# Shaping a nanobody against a Bacteroidales transposase

The target, a transposase from Bacteroidales: MNNSIFNDFVVHFATASITSLVESFNSQVGNRGFTSARAAHDVALIRELIRRGIDVSAVYDGKWISFAKRVVLNNNKLEIAG

The starting nanobody, numbered sequentially: QVQLVESGGGLVQAGGSLRLSCAASGSTSNVWIMGWYRQAPGKQREVVATSAPLYRPDYADSVKGRFTISRDNDKNTVDLQMNNLKPEDTADYYCRARQAVSYDYDIDYWGQGTQVTVSS

In silico complex, binder last:
Amino acid sequence: MNNSIFNDFVVHFATASITSLVESFNSQVGNRGFTSARAAHDVALIRELIRRGIDVSAVYDGKWISFAKRVVLNNNKLEIAG
Amino acid sequence: QVQLVESGGGLVQAGGSLRLSCAASGSTSNVWIMGWYRQAPGKQREVVATSAPLYRPDYADSVKGRFTISRDNDKNTVDLQMNNLKPEDTADYYCRARQAVSYDYDIDYWGQGTQVTVSS
Repeated sequence: MNNSIFNDFVVHFATASITSLVESFNSQVGNRGFTSARAAHDVALIRELIRRGIDVSAVYDGKWISFAKRVVLNNNKLEIAG
Repeated sequence: QVQLVESGGGLVQAGGSLRLSCAASGSTSNVWIMGWYRQAPGKQREVVATSAPLYRPDYADSVKGRFTISRDNDKNTVDLQMNNLKPEDTADYYCRARQAVSYDYDIDYWGQGTQVTVSS
């Protein structure tokens, strides 16, 4: 699917620091606003974390992503922060 | 421009099932959120179910466990399987698609609706 907003997020995340990726994840936690731009952002973000070999199992079960709780990065794995 | 065409409505007995379908056509890039809404006579339009990639579908409390939204991104369709229908499900059902215009907001598109009537 050729989506210019989605592609912009993919390009942005591909060169972002791992700290920036984790901050981007945490910026979505508890946010109740939901738009197609946010959906595109979130899909691009999780894809990049997976591409880098980050273990996202705490927030992604292979089908659905959850932004219910904040995370920290520990030993190449996203862990629930509290 | 996105055009939405609903189908699948009709008359059904209480306890029965219907499957609604919505096909999106036109310039459908950046359409990530799609959903179903309904409006009964004399009432405000209400959300029934919403879908977006990687997100668990969200349902109105009144339909949880009975309705299932599903999406086919290759066909640009979103379906609503409605089981165990009740007279209070009687309404015009509308498809909604949200297209990202910028990082901050969407444009909404609506279909013309399909009528569901559930008789007791």

All structures and binding effects here are computed predictions, and experiments might show otherwise.

## The three binding loops

Q: Tell me if Y55K/A100G compromises binding. Binder Y55 lies against target F34, D42 and F67, hydrogen-bonding to D42, while binder A100 touches target S36 and A37.

A: Yes, predicted binding is badly compromised, so the starting design remains the running best. No reliable bound structure emerges, and neither replacement can be blamed alone.

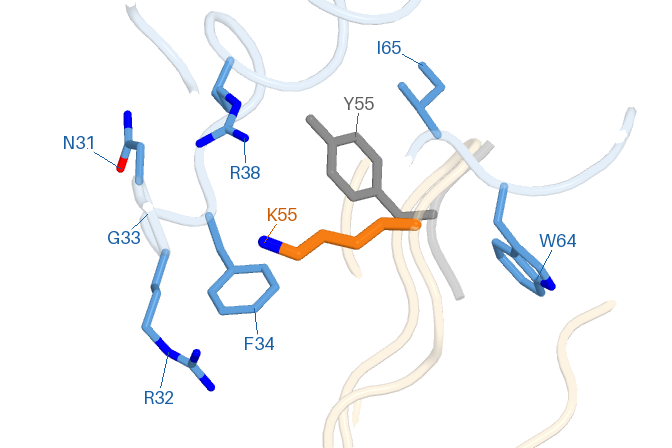
Y55K near target R32, F34 and R38, with the old side chain gray, the new one orange and target residues blue. Throughout, dashed lines are the polar contacts of just the one model drawn; the discussion ignores those that don't recur across predictions.

Q: Is this binder improved by N30Q/Y55A/P57L? Besides Y55, this changes N30, which hydrogen-bonds through its backbone to target N3, and P57, which rests on target W64.

A: It appears not; modelled binding worsens sharply. The nanobody's placement is uncertain, leaving the cause open.

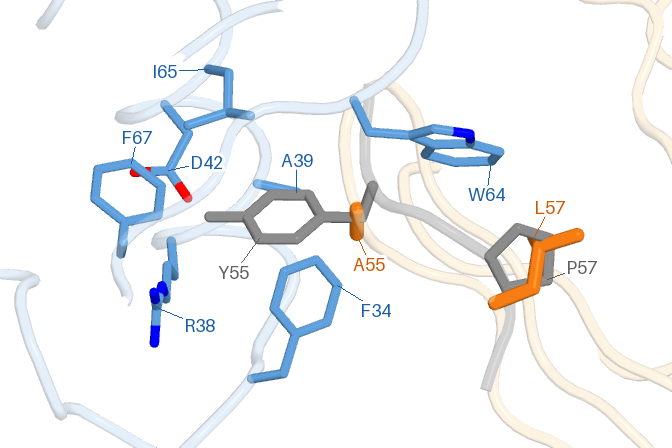
Y55A/P57L near target D42, W64 and F67.

Q: Would W32Y/A52E/D104Y make the nanobody bind any differently from the running best? W32 sits against target F6, S36, A39, A40 and V43, A52 touches target F34, and D104 has no lasting contact.

A: Yes, it is predicted to bind more strongly, and becomes the running best. Y32 hydrogen-bonds to the backbone of target F6, and Y104 grazes target T35. E52 forms a salt bridge with target R38, despite the target's negative D42 nearby. The new polar links may explain the gain, though no replacement is tested alone.

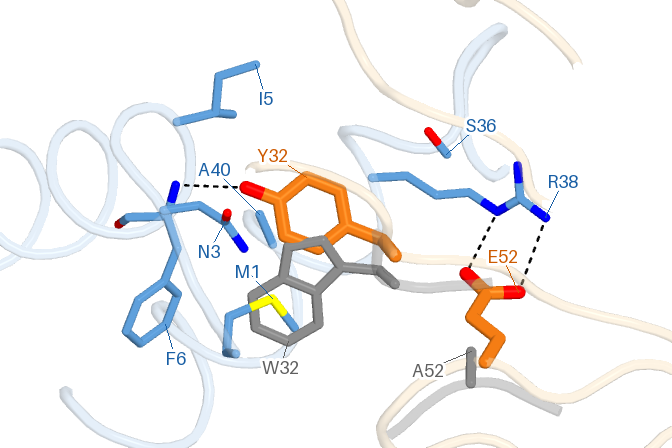
W32Y/A52E near target F6, S36 and R38.

## CDR1's tyrosine and the CDR2 contacts

Q: What's the verdict on Y32N? The tyrosine touches target N3, S36, A39 and A40, besides bonding to the backbone of F6.

A: Unfavorable, with far weaker predicted binding and no dependable pose. Asparagine can hydrogen-bond, but probably lacks the ring's reach and packing surface.

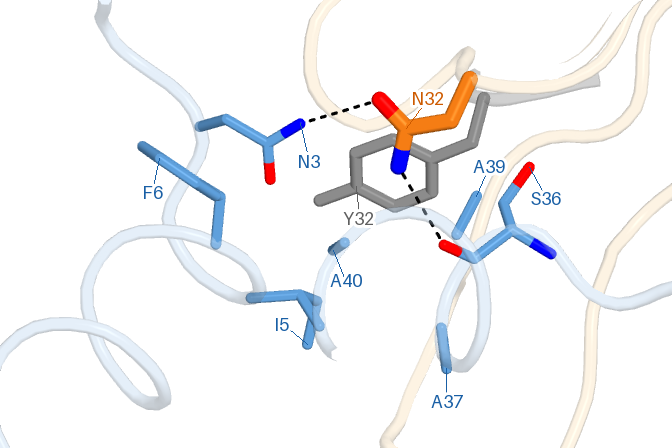
Y32N near target F6, S36 and A39.

Q: Tell me if Y32G compromises binding. It removes the side chain lying against target S36, A39 and A40.

A: Yes, severely, according to the prediction, and the complex is poorly defined. Glycine likely leaves a gap and loosens the loop.

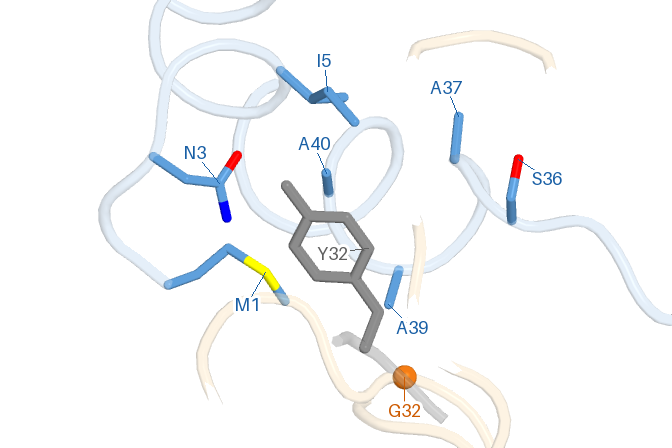
Y32G near target S36, A39 and A40.

Q: Is this binder improved by E52A/Y55L/S102G? E52 pairs with target R38, and Y55 now touches target R32 and F67 while bonding to D42. S102 brushes target I5, T35 and A37.

A: It appears not; computed binding worsens. A52 holds no stable contact, L55 only skims target W64 and I65, and G102 stays peripheral. The lost salt bridge is one plausible cause.

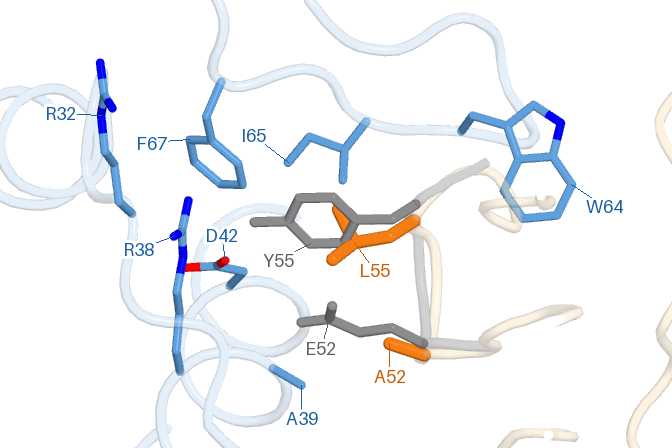
E52A/Y55L near target R38, W64 and I65.

Q: Would Y32S change binding relative to the running best? It replaces the ring whose hydroxyl reaches the backbone of target F6.

A: Yes, binding is expected to be much weaker, with no convincing pose. A hydroxyl on a short side chain seems no substitute for the ring.

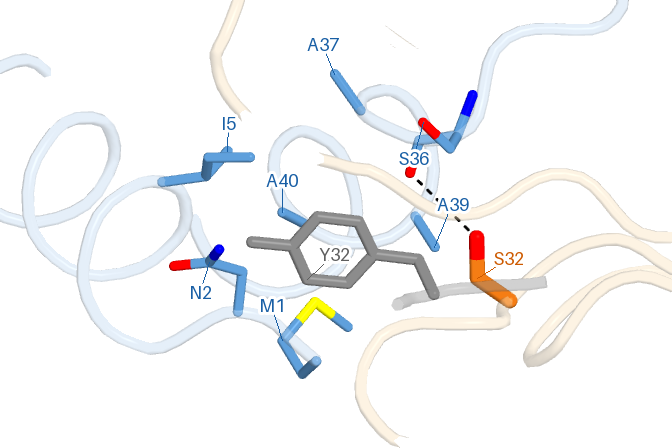
Y32S near target I5, S36 and A40.

Q: What's the verdict on E52A/Y55L/Y104D? E52 pairs with target R38, Y55 bonds to target D42, and Y104 grazes target T35.

A: Unfavorable, with weaker modelled binding. A52 and L55 both settle against target F34, while D104 makes no lasting contact. Both candidates carrying E52A/Y55L fall behind, which implicates that pair without separating its members.

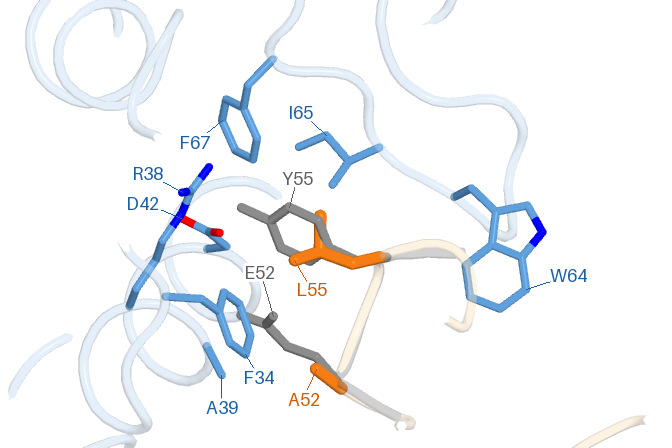
E52A/Y55L near target F34, R38 and D42.

## Along the target's S36 helix

Q: Tell me if A100L compromises binding. A100 touches target A37 and hydrogen-bonds through its backbone to target S36.

A: Yes, predicted binding is compromised. Leucine reaches target I5, S36 and A37, but the backbone bond goes, as do binder N30's bonds to target N3, S4 and I5. The extra bulk may nudge the loops out of position.

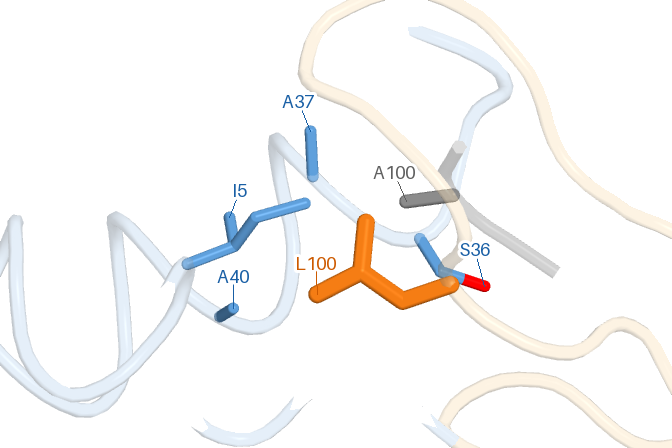
A100L near target I5, S36 and A37.

Q: Is this binder improved by Y55H? The tyrosine lies against target R32 and F67 and bonds to D42.

A: It appears not; computed binding worsens greatly. Histidine touches target R38 and F67 and keeps the D42 bond, but binder N30 loses its bonds to target N3, S4 and I5. Bonding to D42 is apparently not enough, and a smaller, more polar ring may fit poorly.

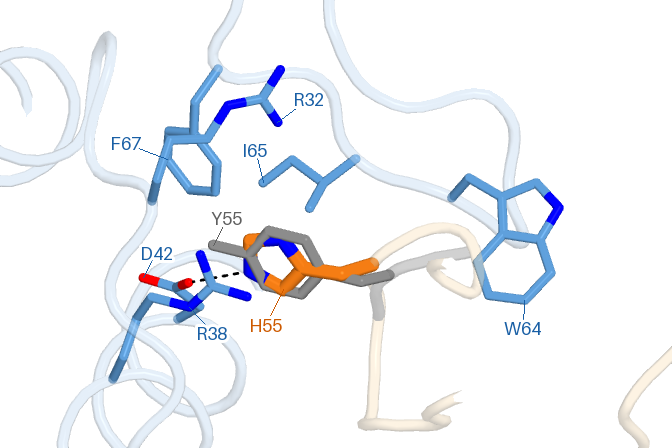
Y55H near target R38, D42 and F67.

Q: Would E52D/P57H/Y105T alter binding? E52 pairs with target R38, P57 rests on target W64, and Y105 brushes target T35.

A: Yes, this candidate is predicted to bind far more weakly. Shortening the acid or losing the rigid proline could matter, but there is no trustworthy structure to check.

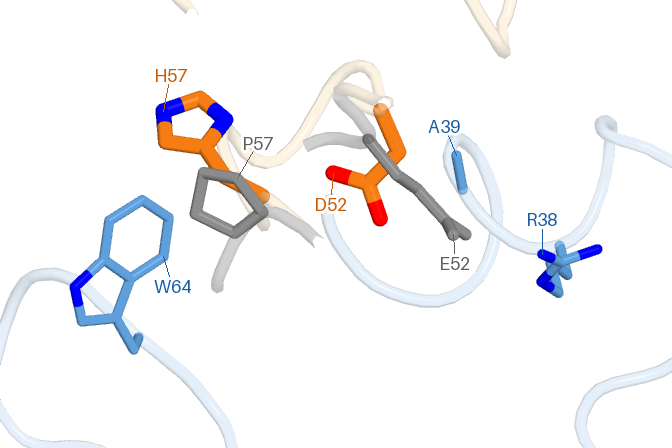
E52D/P57H laid onto the earlier design's pose, near target R38, A39 and W64.

Q: What's the verdict on V31T/Y55A/A100L? V31 has no stable contact, Y55 meets target R32, D42 and F67, and A100 meets target S36 and A37.

A: Very unfavorable for predicted binding, with no settled pose. A100L already hurts alone, and trimming position 55 may add to the damage.

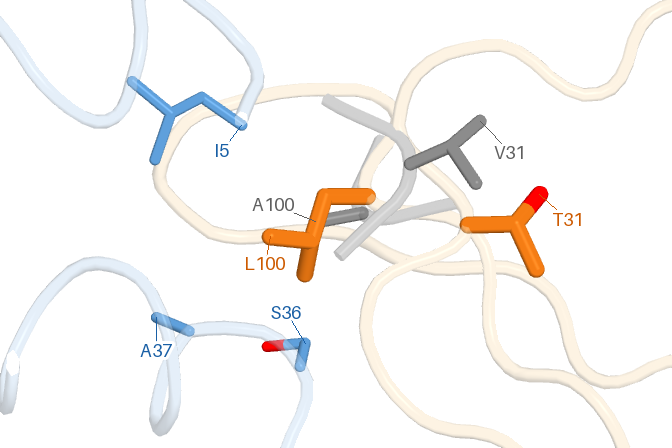
V31T/A100L near target I5, S36 and A37.

## CDR2 and the rim of the interface

Q: Tell me if Y55H/P57Y/Y104V compromises binding. Y55 lies against target R32 and F67, P57 against target W64, and Y104 lightly against target T35.

A: Yes, modelled binding falls steeply, and the bound arrangement is unclear. Y55H could account for that by itself, so the other replacements remain hard to judge.

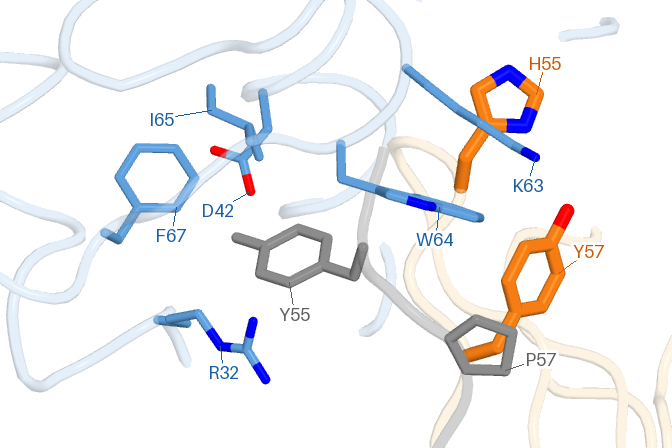
Y55H/P57Y laid onto the earlier design's pose, near target D42, W64 and F67.

Q: Is this binder improved by E52L/L54F/Y55S? L54 touches target D42, V43, I46, Y60 and I65, pairing backbones with I65. E52 pairs with target R38, and Y55 bonds to target D42.

A: It appears not; expected binding is far worse, with no reliable pose. Losing a charge while reshaping two neighboring side chains may be too much for CDR2.

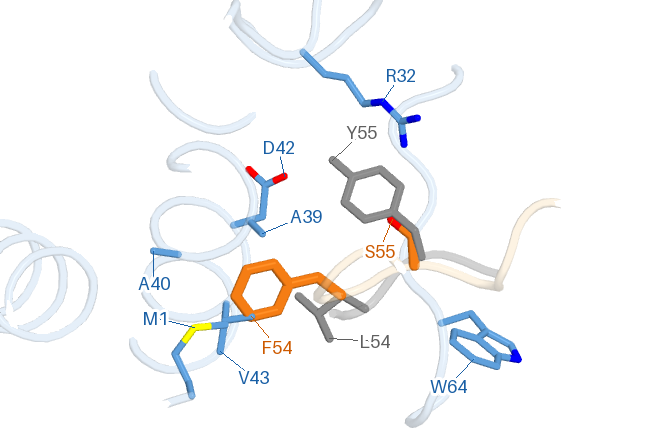
L54F/Y55S laid onto the earlier design's pose, near target R32, D42 and V43.

Q: Would S29N/S102R bind any differently from the running best? S29 skims target N2 and N3, and S102 skims target I5, T35 and A37.

A: Yes, far more weakly in the prediction, which cannot place the nanobody with confidence. Such light contacts don't explain the drop, though arginine's bulk or charge might.

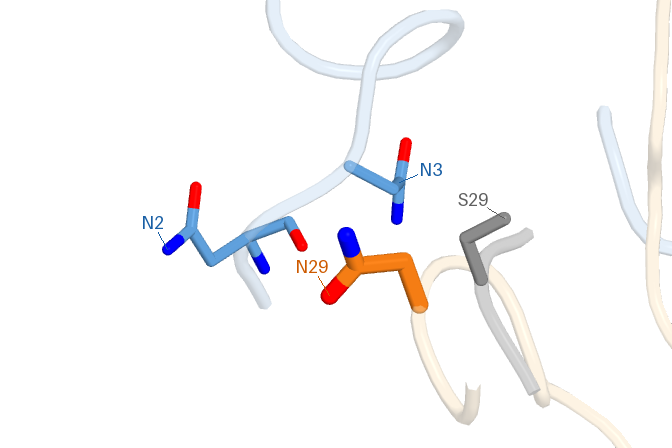
S29N near target N2 and N3.

Q: What's the verdict on Y55I? The tyrosine rests on target R32 and F67 and hydrogen-bonds to D42.

A: Favorable: predicted binding improves greatly, making this the running best. Isoleucine keeps the contacts with target R32 and F67 without the D42 bond, while binder A100 loses touch with target A37. A compact, branched hydrophobe may suit this spot better than a polar ring. Leucine, its closest relative, appears only alongside E52A, so the two cannot be compared cleanly.

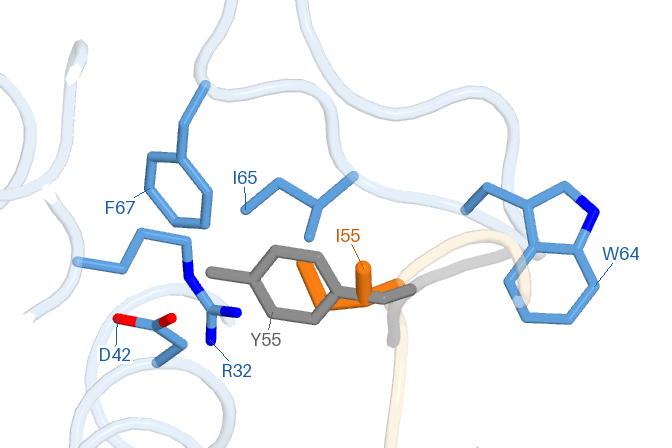
Y55I near target R32, D42 and F67.

## The target's F34 and I65 loops

Q: Tell me if R98P/Y104F compromises binding. R98 bonds to the backbone of target F34 but sits near the target's positive R38. Y104 grazes target T35.

A: Yes, computed binding is compromised. P98 lies against target F34 and T35 with a backbone bond to S36, and F104 brushes target A37. Losing the F34 bond, plus binder N30's backbone-mediated bonds to target N3 and S4, may outweigh any relief from charge repulsion.

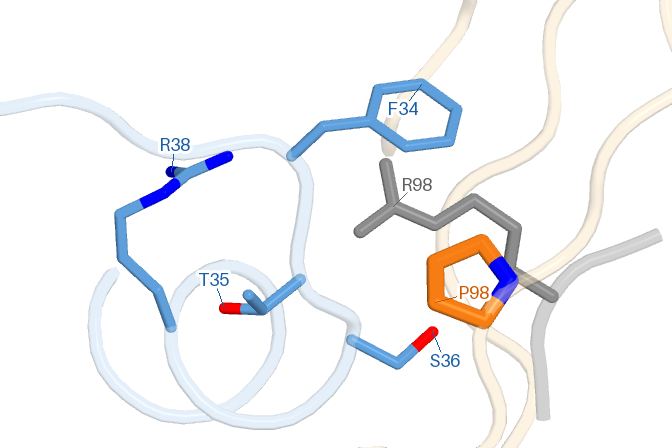
R98P near target F34, T35, S36 and R38.

Q: Is this binder improved by L54M/S102G? L54 nestles among target V43, I46, Y60 and I65, while S102 skims target I5 and A37.

A: It appears so; predicted binding strengthens, and both replacements are kept. The new residues retain the same partners, so the contacts don't explain the gain. Flexible methionine may fit the hydrophobic patch better, or glycine may relax CDR3.

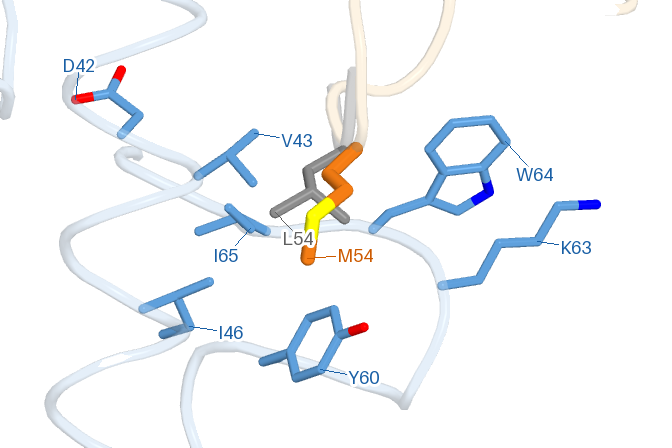
L54M near target V43, I46, Y60 and I65.

## The whole interface

The best design overall carries W32Y/A52E/L54M/Y55I/S102G/D104Y and is predicted to bind far better than the start, with a confidently modelled interface.

Its sequence: QVQLVESGGGLVQAGGSLRLSCAASGSTSNVYIMGWYRQAPGKQREVVATSEPMIRPDYADSVKGRFTISRDNDKNTVDLQMNNLKPEDTADYYCRARQAVGYYYDIDYWGQGTQVTVSS

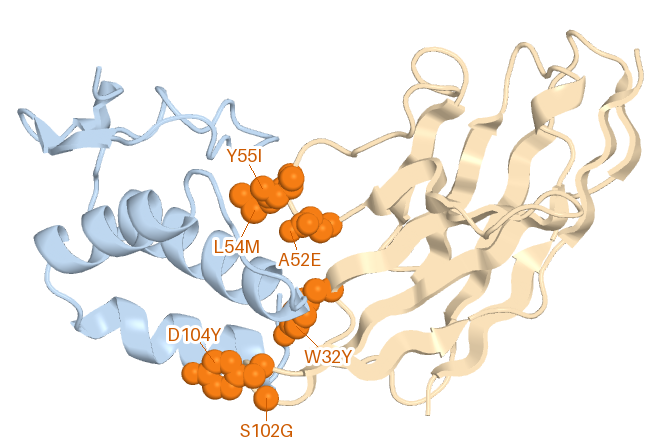
The final complex, with the target pale blue, the binder pale orange and side chains that differ from the start as orange spheres.

In CDR1, the predictions favor an aromatic ring at position 32 against target S36, A39 and A40, with tyrosine also bonding to the backbone of target F6. N30's bonds to the target's N-terminus look worth preserving, since several poorer candidates lose them.

In CDR2, they favor isoleucine at 55 against target R32 and F67, the clearest single gain. Glutamate at 52 ends up forming salt bridges with target R32 and R38, and methionine at 54 covers the target's V43, I46, Y60 and I65 patch, though both arrive with other replacements. Binder R56 and P57 rest on target W64.

In CDR3, they favor a small alanine at 100 and, less directly, arginine at 98 bonded to the backbone of target F34. Y103 and D106 hydrogen-bond to target D8 and S36 respectively, but are never varied.

The predictions argue against small residues at 32, histidine at 55 and leucine at 100. More tentatively, from combined replacements only, they also disfavor lysine or small residues at 55, arginine at 102, and giving up the glutamate at 52.